# Replacements in a minibinder against a transposase zinc finger

The target was the zinc finger of the bacterial transposase IS204/IS1001/IS1096/IS1165.

Target sequence: MNSRDIISLGLGLEAPWEIKGQILDTEKVPYELRLTIKADRGAKYPCPVCGAMCKARDFKVKTWRHLNFFQHHCYITAPVPRIRCEHHGVKQITVPWASKGSKFTLLFEQAAMVLVRDKPVLTAARILEMKDKRLWPTTRERRRMWSRWSPICPEPSSPA

Starting binder sequence: QSHYYSEEFKNIFNQMKDILKKKMDSENFEKLEKLFEKLIENKENEDDSFFDALKDFLKMIRKIKDSKEVKILFHILIALMQ

Folding the sequences together gives this model.
């Protein structure tokens, strides 16, 4: 089996990004599947302000909660580049699998939004097996999430 | 084989099937439905044939136009197959 192939397909990973490592941590309950993503050597990254392709200046390692892989909680770890844009200074890039500042992958957040379309928040939280209330932002933040991917997910129904 | 699945699993599975019926001809939908049933039956084995079927299912749904919601629902189902 190659769980990295399935997870890579779900994340939509493309060059320069690929899964480089996989560890099952059996010291946790439930077990944790931990995946490491890295970019190809010498990759350039778009400035988040203007899109100019820049070399990485340095990297900050970050970890995101991803959707469970069967019974296992799943975490993604990657070195996130900071670039120096000629016009905009030092900027951290936005990785393709997560919004800036989020502790969850985009797919995890999209799953949460699909679930709350027709289920209470507590039911969605149970399905995702998460305790962290940071996933469930205020109504204003939900609108922000909604606008990022609304073509694939209709607005949640309001009470009649 | 008979498996006991949560009401949430059944609900998500039916949502995915409803979308797929609208996006595929009946022949391809039947092939995909049989593939998913095979996945469910083989979950307990978790062998190479199970994971190959899982990859094949993902590849089939990625070929479908506007398949983002189906992909999301499928990954929720994986999380519910504990």
């Amino acid at each position: 089996m190659n769980s990295r192939d399935i997870i890579s397909l779900g994340l939509g990973l493309e060059a320069p990004w690929e899964i480089k490592g996989q560890i099952l941590d059996t010291e946790k309950v439930p077990y944790e599947l931990r995946l490491t993503i890295k970019a190809d050597r010498g990759a350039k990254y778009p400035c988040p302000v203007c899109g100019a392709m820049c070399k990485a200046r340095d990297f900050k390692v970050k970890t995101w909660r991803h959707l469970n892989f069967f019974q296992h909680h799943c975490y993604i770890t990657a070195p996130v580049p900071r670039i120096r844009c000629e016009h905009h200074g030092v900027k951290q890039i936005t990785v393709p699998w997560a919004s800036k500042g989020s502790k969850f992958t985009l797919l995890f957040e999209q799953a949460a939004m699909v679930l709350v379309r027709d289920k209470p928040v507590l039911t969605a939280a149970r399905i995702l097996e998460m305790k962290d209330k940071r996933l469930w932002p205020t109504t204003r933040e939900r609108r922000r999430m909604w606008s990022r991917w609304s073509p694939i997910c209709p607005e949640p129904s309001s009470p009649a | 084989q008979s498996h006991y699945y949560s009401e949430e699993f059944k609900n998500i599975f039916n949502q995915m099937k409803d979308i797929l019926k609208k996006k595929m001809d009946s022949e391809n939908f039947e092939k995909l439905e049989k593939l998913f049933e095979k996945l469910i039956e083989n979950k307990e084995n978790e062998d190479d044939s199970f994971f190959d079927a899982l990859k094949d299912f993902l590849k089939m749904i990625r070929k479908i136009k506007d398949s983002k919601e189906v992909k999301i629902l499928f990954h929720i189902l994986i999380a519910l197959m504990q």

All structures, and all verdicts on whether binding rose, fell or held, came from computation rather than measurement.

## Trial 1: Asn11 to Ser, Ile72 to Thr, Ile78 to Leu

Changing binder Asn11 to Ser in helix 1, with Ile72 to Thr and Ile78 to Leu in helix 4, made the modelled interaction much weaker. Ile72 had rested against target Gln110, Ala111 and Val114. The smaller, polar Thr hydrogen-bonded to Gln110 and reached target Leu107, but left Val114. Ser11 lost the hydrogen bond to target Lys119, and Leu78 kept target Phe70 but gave up Phe69.

Elsewhere, binder Gln15 lost its hydrogen bonds to target Arg117 and Asp118. No single replacement could be blamed. The starting design remained the baseline, the best design so far and the parent of the next trial.

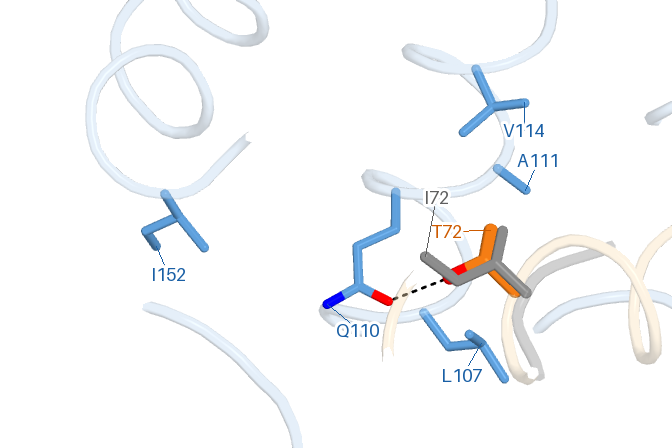
Binder Ile72 to Thr, with the old side chain gray, the new one orange, and target Leu107, Gln110, Ala111, Val114 and Ile152 blue. Dashes in these pictures mark polar contacts in a single prediction; the text counts only contacts that most of the models share.

## Trial 2: Glu8 to Phe, Asn11 to Asp, Leu58 to Phe

Binder Glu8 to Phe and Asn11 to Asp in helix 1, with Leu58 to Phe in helix 3, were predicted to be severely damaging. In the baseline, Glu8 formed a salt bridge with target Arg126 and lay against Ile127, Asn11 hydrogen-bonded to target Lys119, and Leu58 touched target Leu9.

The variant could not be placed reliably on the target, so its contacts were unknown. Phe cannot form a salt bridge, and either new ring may have been too bulky. None of the replacements was kept.

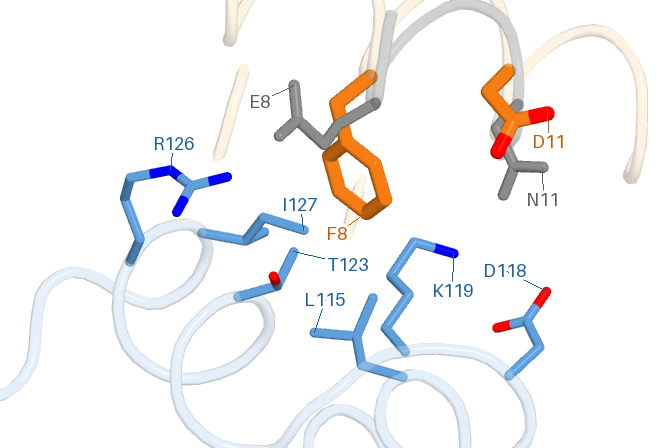
Binder Glu8 to Phe and Asn11 to Asp, overlaid on the baseline pose near target Lys119, Arg126 and Ile127.

## Trial 3: Phe51 to Tyr

The modelled interaction got weaker with binder Phe51 to Tyr in helix 3. Phe51 had sat against target Met1, Phe69 and Phe70, and Tyr kept these while adding Asn2 and Ile6. However, binder Gln15 lost its hydrogen bonds to target Arg117 and Asp118, and binder Arg62 no longer packed against target Leu9. In this background, those losses may have outweighed the local gain. The baseline was unchanged.

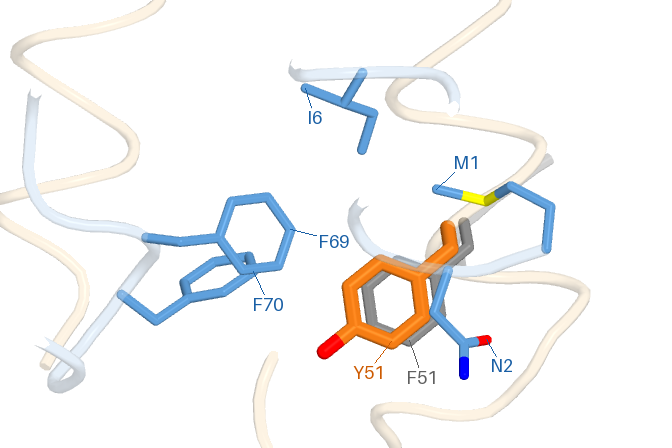
Binder Phe51 to Tyr beside target Met1, Asn2, Ile6, Phe69 and Phe70.

## Trial 4: Ser67 to Tyr

Binder Ser67 to Tyr, in helix 4, was predicted to be advantageous, and the variant became the baseline. Neither side chain made lasting contact with the target. Binder Lys71, about one helical turn away, gained a hydrogen bond to the backbone of target Gly10, while binder Phe51 lost contact with target Phe70. The benefit was probably indirect, perhaps through a change in how helix 4 sat.

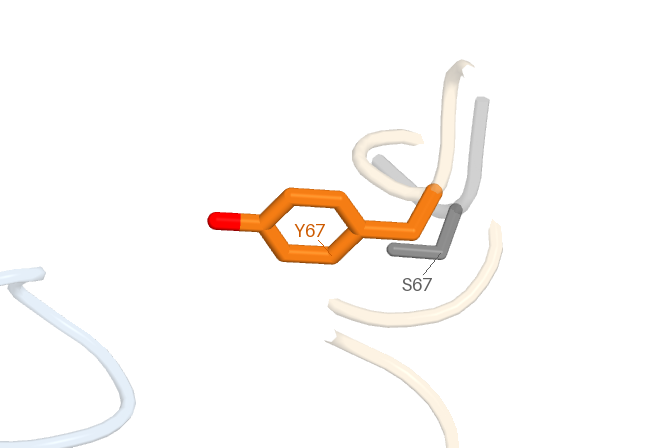
Binder Ser67 to Tyr, with no target residue near enough to draw.

## Trial 5: Glu69 to Arg

Reversing a charge in helix 4, binder Glu69 to Arg, weakened the modelled interaction. Glu69 had formed a salt bridge with target Arg117, whereas Arg69 only grazed target Val114. Two positive side chains cannot form that bridge, so its loss was the likely cause. The baseline kept Glu69.

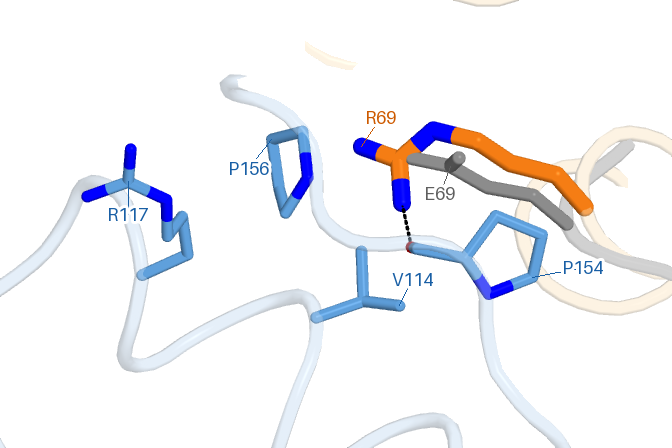
Binder Glu69 to Arg near target Val114, Arg117, Pro154 and Pro156.

## Trial 6: Phe51 to Asn, Glu69 to Asp, Ile76 to Phe

Together, binder Phe51 to Asn, Glu69 to Asp and Ile76 to Phe were predicted to be highly damaging, and they were discarded. In the baseline, Phe51 touched target Asn2 and Phe69, Glu69 paired with target Arg117, and Ile76 in helix 4 met target Ala111 and Leu115.

No dependable bound arrangement emerged for the variant. Asn removed an aromatic surface, Asp shortened the reach of the negative charge, and Phe added bulk against a target helix. Any of these could have contributed.

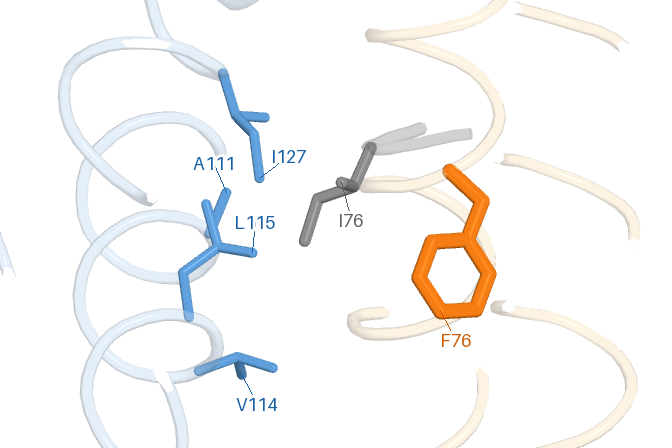
Binder Ile76 to Phe, overlaid on the baseline pose among target Ala111, Val114, Leu115 and Ile127.

## Trial 7: Gln82 to Pro

At the binder's C-terminus, Gln82 to Pro gave a weaker modelled interaction. Gln82 had lain against target Gln71 and hydrogen-bonded to target Glu129. Pro, whose side chain has no hydrogen-bond donor, merely brushed Gln71.

Binder Ile78 gained a backbone-to-backbone hydrogen bond with target Phe70, but binder Leu54 lost contact with that residue. The new bond apparently did not make up for the losses, and Gln82 stayed.

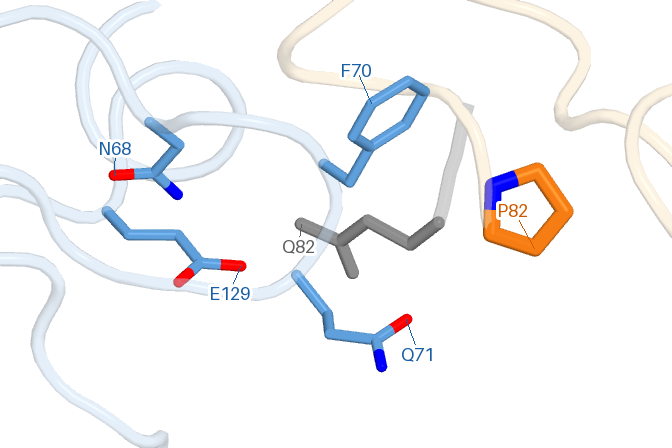
Binder Gln82 to Pro beside target Asn68, Phe70, Gln71 and Glu129.

## Trial 8: Asn42 to Ala

In helix 2, binder Asn42 to Ala was predicted to be damaging and was not carried forward. Neither residue consistently touched the target, and the only contact change was that binder Phe51 regained target Phe70. The contacts did not explain this result.

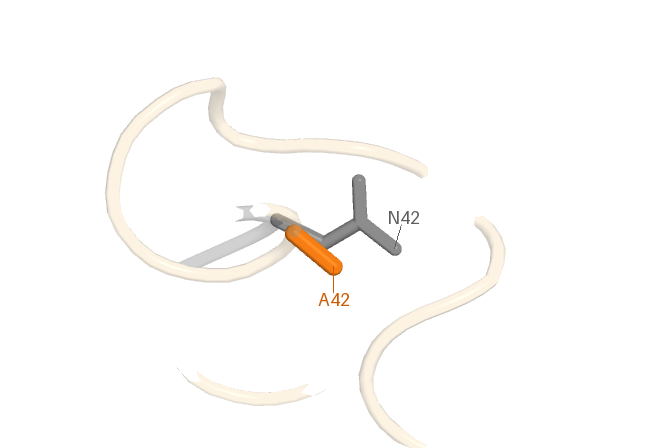
Binder Asn42 to Ala, with no target residue within drawing distance.

## Trial 9: Lys68 to Arg

Binder Lys68 to Arg, in helix 4, was predicted to be tolerated, leaving the interaction about the same. Lys68 had no persistent partner in this baseline, while Arg reached target Ile152. The replacement preserved the positive charge, and the added contact seemed to count for little. The baseline retained Lys68.

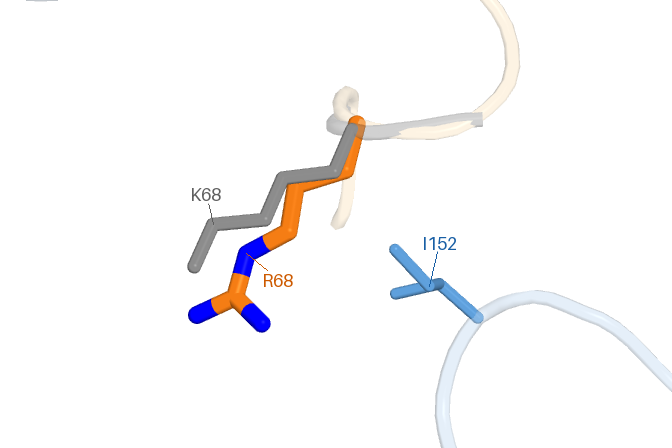
Binder Lys68 to Arg next to target Ile152.

## Trial 10: Glu8 to Tyr

With binder Glu8 to Tyr, the modelled interaction became much weaker. Glu8 lay against target Ile127 in this baseline, although its earlier salt bridge with target Arg126 was absent. The variant had no trustworthy placement and was dropped.

The result echoed trial 2, which included Phe here, but this time the replacement stood alone. A large neutral ring may suit this site poorly because of its bulk, its lack of negative charge, or both.

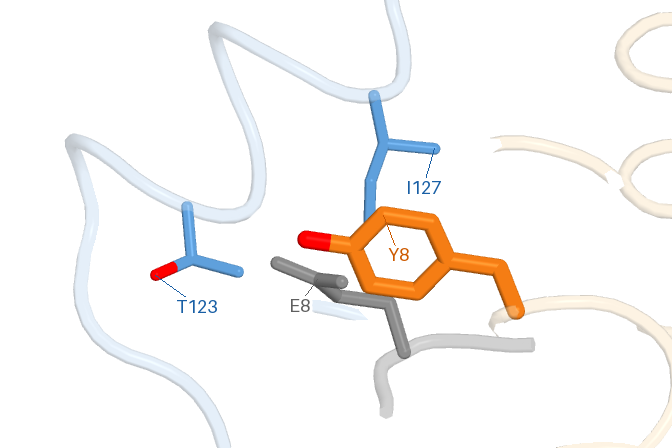
Binder Glu8 to Tyr, overlaid on the baseline pose beside target Thr123 and Ile127.

## Trial 11: Phe50 to Tyr

Binder Phe50 to Tyr, in helix 3, was predicted to be strongly damaging. Phe50 had packed against target Phe70, and Tyr kept only a marginal contact. Tyr differs by just a hydroxyl, but that group needs room and is costly to bury without a hydrogen-bond partner, so it may have displaced the ring. Phe50 remained in the baseline.

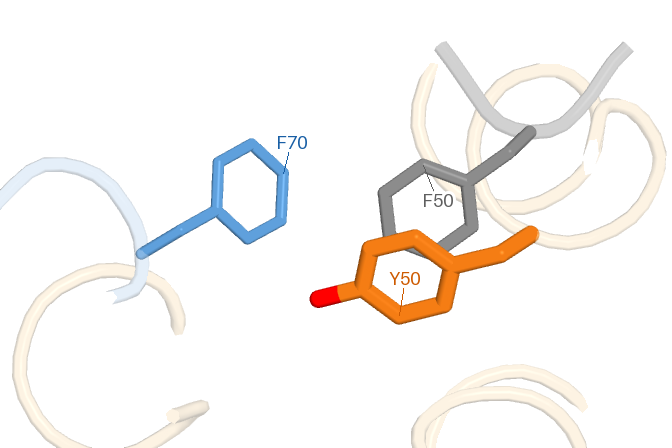
Binder Phe50 to Tyr beside target Phe70.

## Trial 12: Asp48 to Asn, Glu69 to Gln, Met81 to Arg

Combining binder Asp48 to Asn in helix 3, Glu69 to Gln in helix 4 and Met81 to Arg in the terminal loop greatly weakened the modelled interaction. Position 48 hardly reached target Asn2 before or after, and Arg81 touched target Phe70 as Met had. Neutral Gln69 lost the salt bridge to target Arg117 and only skimmed Ile152 and Pro154.

Despite some added packing elsewhere, binder Asn11 and Gln15 lost hydrogen bonds to target Lys119 and Asp118, respectively. The broken salt bridge fitted the lesson of trial 5, though its share of the damage was not isolated. The baseline stood.

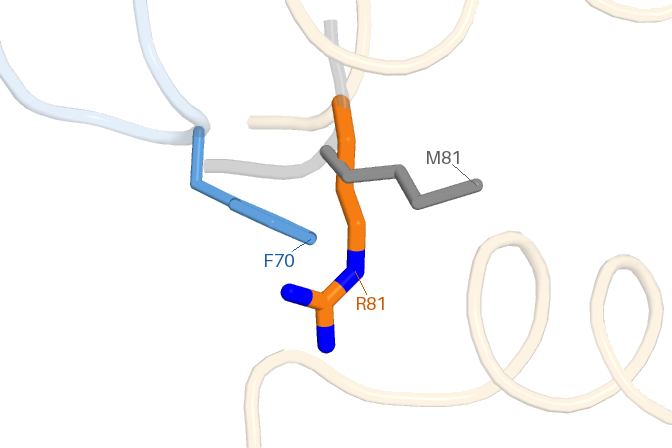
Binder Met81 to Arg next to target Phe70.

## Trial 13: Phe51 to Tyr, Asp56 to Glu, His75 to Phe

Combining binder Phe51 to Tyr and Asp56 to Glu in helix 3 with His75 to Phe in helix 4 made the modelled interaction stronger. All three joined Tyr67 in the baseline. His75 had touched target Gly10 and Leu107, and Phe kept both while adding Ile6. Tyr51 retained target Phe69 and exchanged Asn2 for Met1. Position 56 had no regular target partner with either side chain.

A nonpolar ring plausibly suited the hydrophobic patch at target Ile6 and Leu107 better than His did. Still, Phe75 was not tested alone, and Tyr51 had been unfavorable by itself in an earlier background, so the credit belonged to the combination.

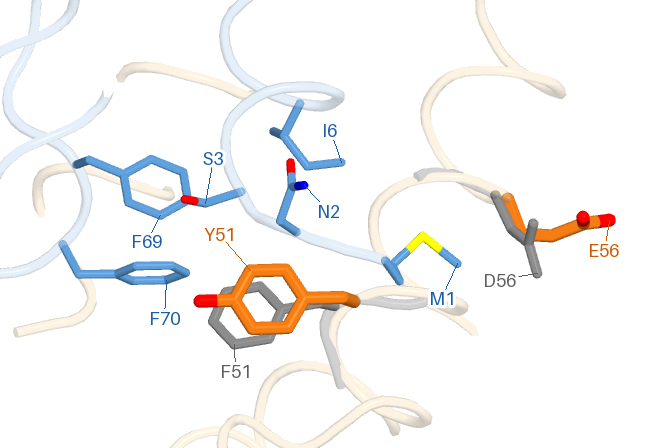
Binder Phe51 to Tyr and Asp56 to Glu, shown with target Met1, Asn2, Ser3, Ile6, Phe69 and Phe70.

## Trial 14: Leu58 to Val, Glu69 to Arg, Phe75 to Leu

Binder Leu58 to Val, Glu69 to Arg and Phe75 to Leu were predicted to be very damaging as a set. The shorter Val58 held target Leu9 but lost Ile6. Arg69 put a positive charge near target Arg117 where the salt bridge had been. Leu75 left target Ile6, Gly10 and Leu107 for Leu67.

Binder Tyr51 and Ile78 also lost target Phe69, and binder Lys71 lost its hydrogen bond to target Gly10. Charge repulsion and poorer hydrophobic packing probably both contributed. The baseline did not change.

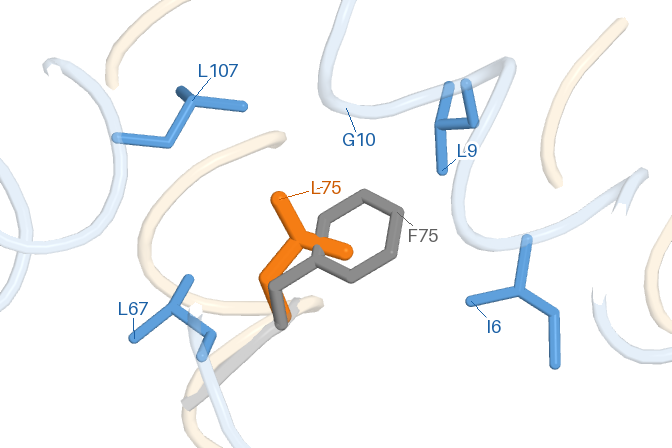
Binder Phe75 to Leu among target Ile6, Leu9, Gly10, Leu67 and Leu107.

## Trial 15: Leu54 to Met

The modelled interaction was essentially unchanged by binder Leu54 to Met in helix 3. Leu54 touched target Ile6, and the longer, flexible Met also reached target Phe69 and Phe70. The site appeared to accept either hydrophobic side chain, and as in trial 9, extra contact brought no clear gain. Leu54 was kept.

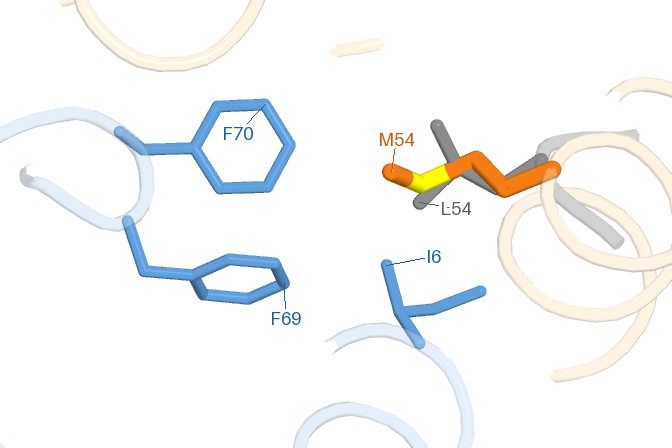
Binder Leu54 to Met beside target Ile6, Phe69 and Phe70.

## What this target wants from a binder

The best design came from trial 13 and carried Phe51 to Tyr, Asp56 to Glu, Ser67 to Tyr and His75 to Phe. Its interface was confidently modelled, and its predicted interaction was stronger than that of the starting design.

Final binder sequence: QSHYYSEEFKNIFNQMKDILKKKMDSENFEKLEKLFEKLIENKENEDDSFYDALKEFLKMIRKIKDYKEVKILFFILIALMQ

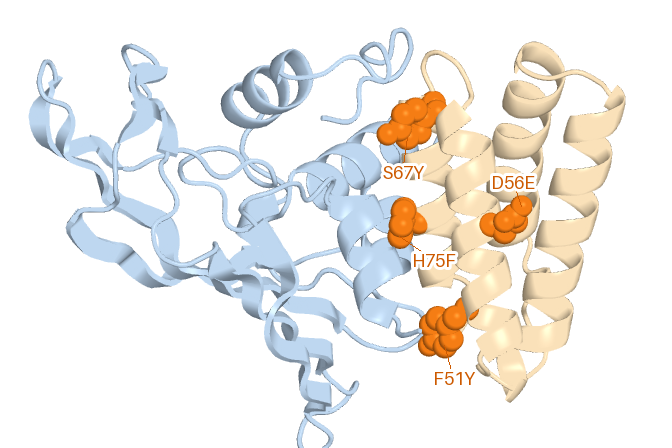
The whole final complex, with the target pale blue, the binder pale orange, and side chains that differ from the start as orange spheres.

The predictions favored a hydrophobic face built mainly from binder helices 3 and 4. Binder Phe50, Tyr51, Ile78 and Met81 covered the target's Phe69 and Phe70 loop. Binder Leu54, Leu58 and Phe75 gathered around target Ile6, while binder Ile72 and Ile76 met the target helix bearing Ala111, Val114 and Leu115. Medium or large, mostly nonpolar side chains suited this face, with Phe much preferred to Tyr at position 50 and either Leu or Met accepted at 54.

Among polar contacts, the predictions favored Glu at binder positions 8 and 69, which paired with target Arg126 and Arg117 in the final model, and Gln82 reaching target Glu129. That model also had hydrogen bonds from binder Asn11, Gln15 and Lys71 and a salt bridge from binder Lys55 to target Asp5, though none was tested in isolation. Binder Tyr67 and Asn42 were preferred despite lacking steady target contact.

The predictions argued against an aromatic ring at binder position 8, loss or reversal of the negative charge at 69, and Pro at 82. Smaller side chains at 51, 58, 72 and 75, and Phe at 58 or 76, appeared only in damaging combinations, so the case against each was less certain.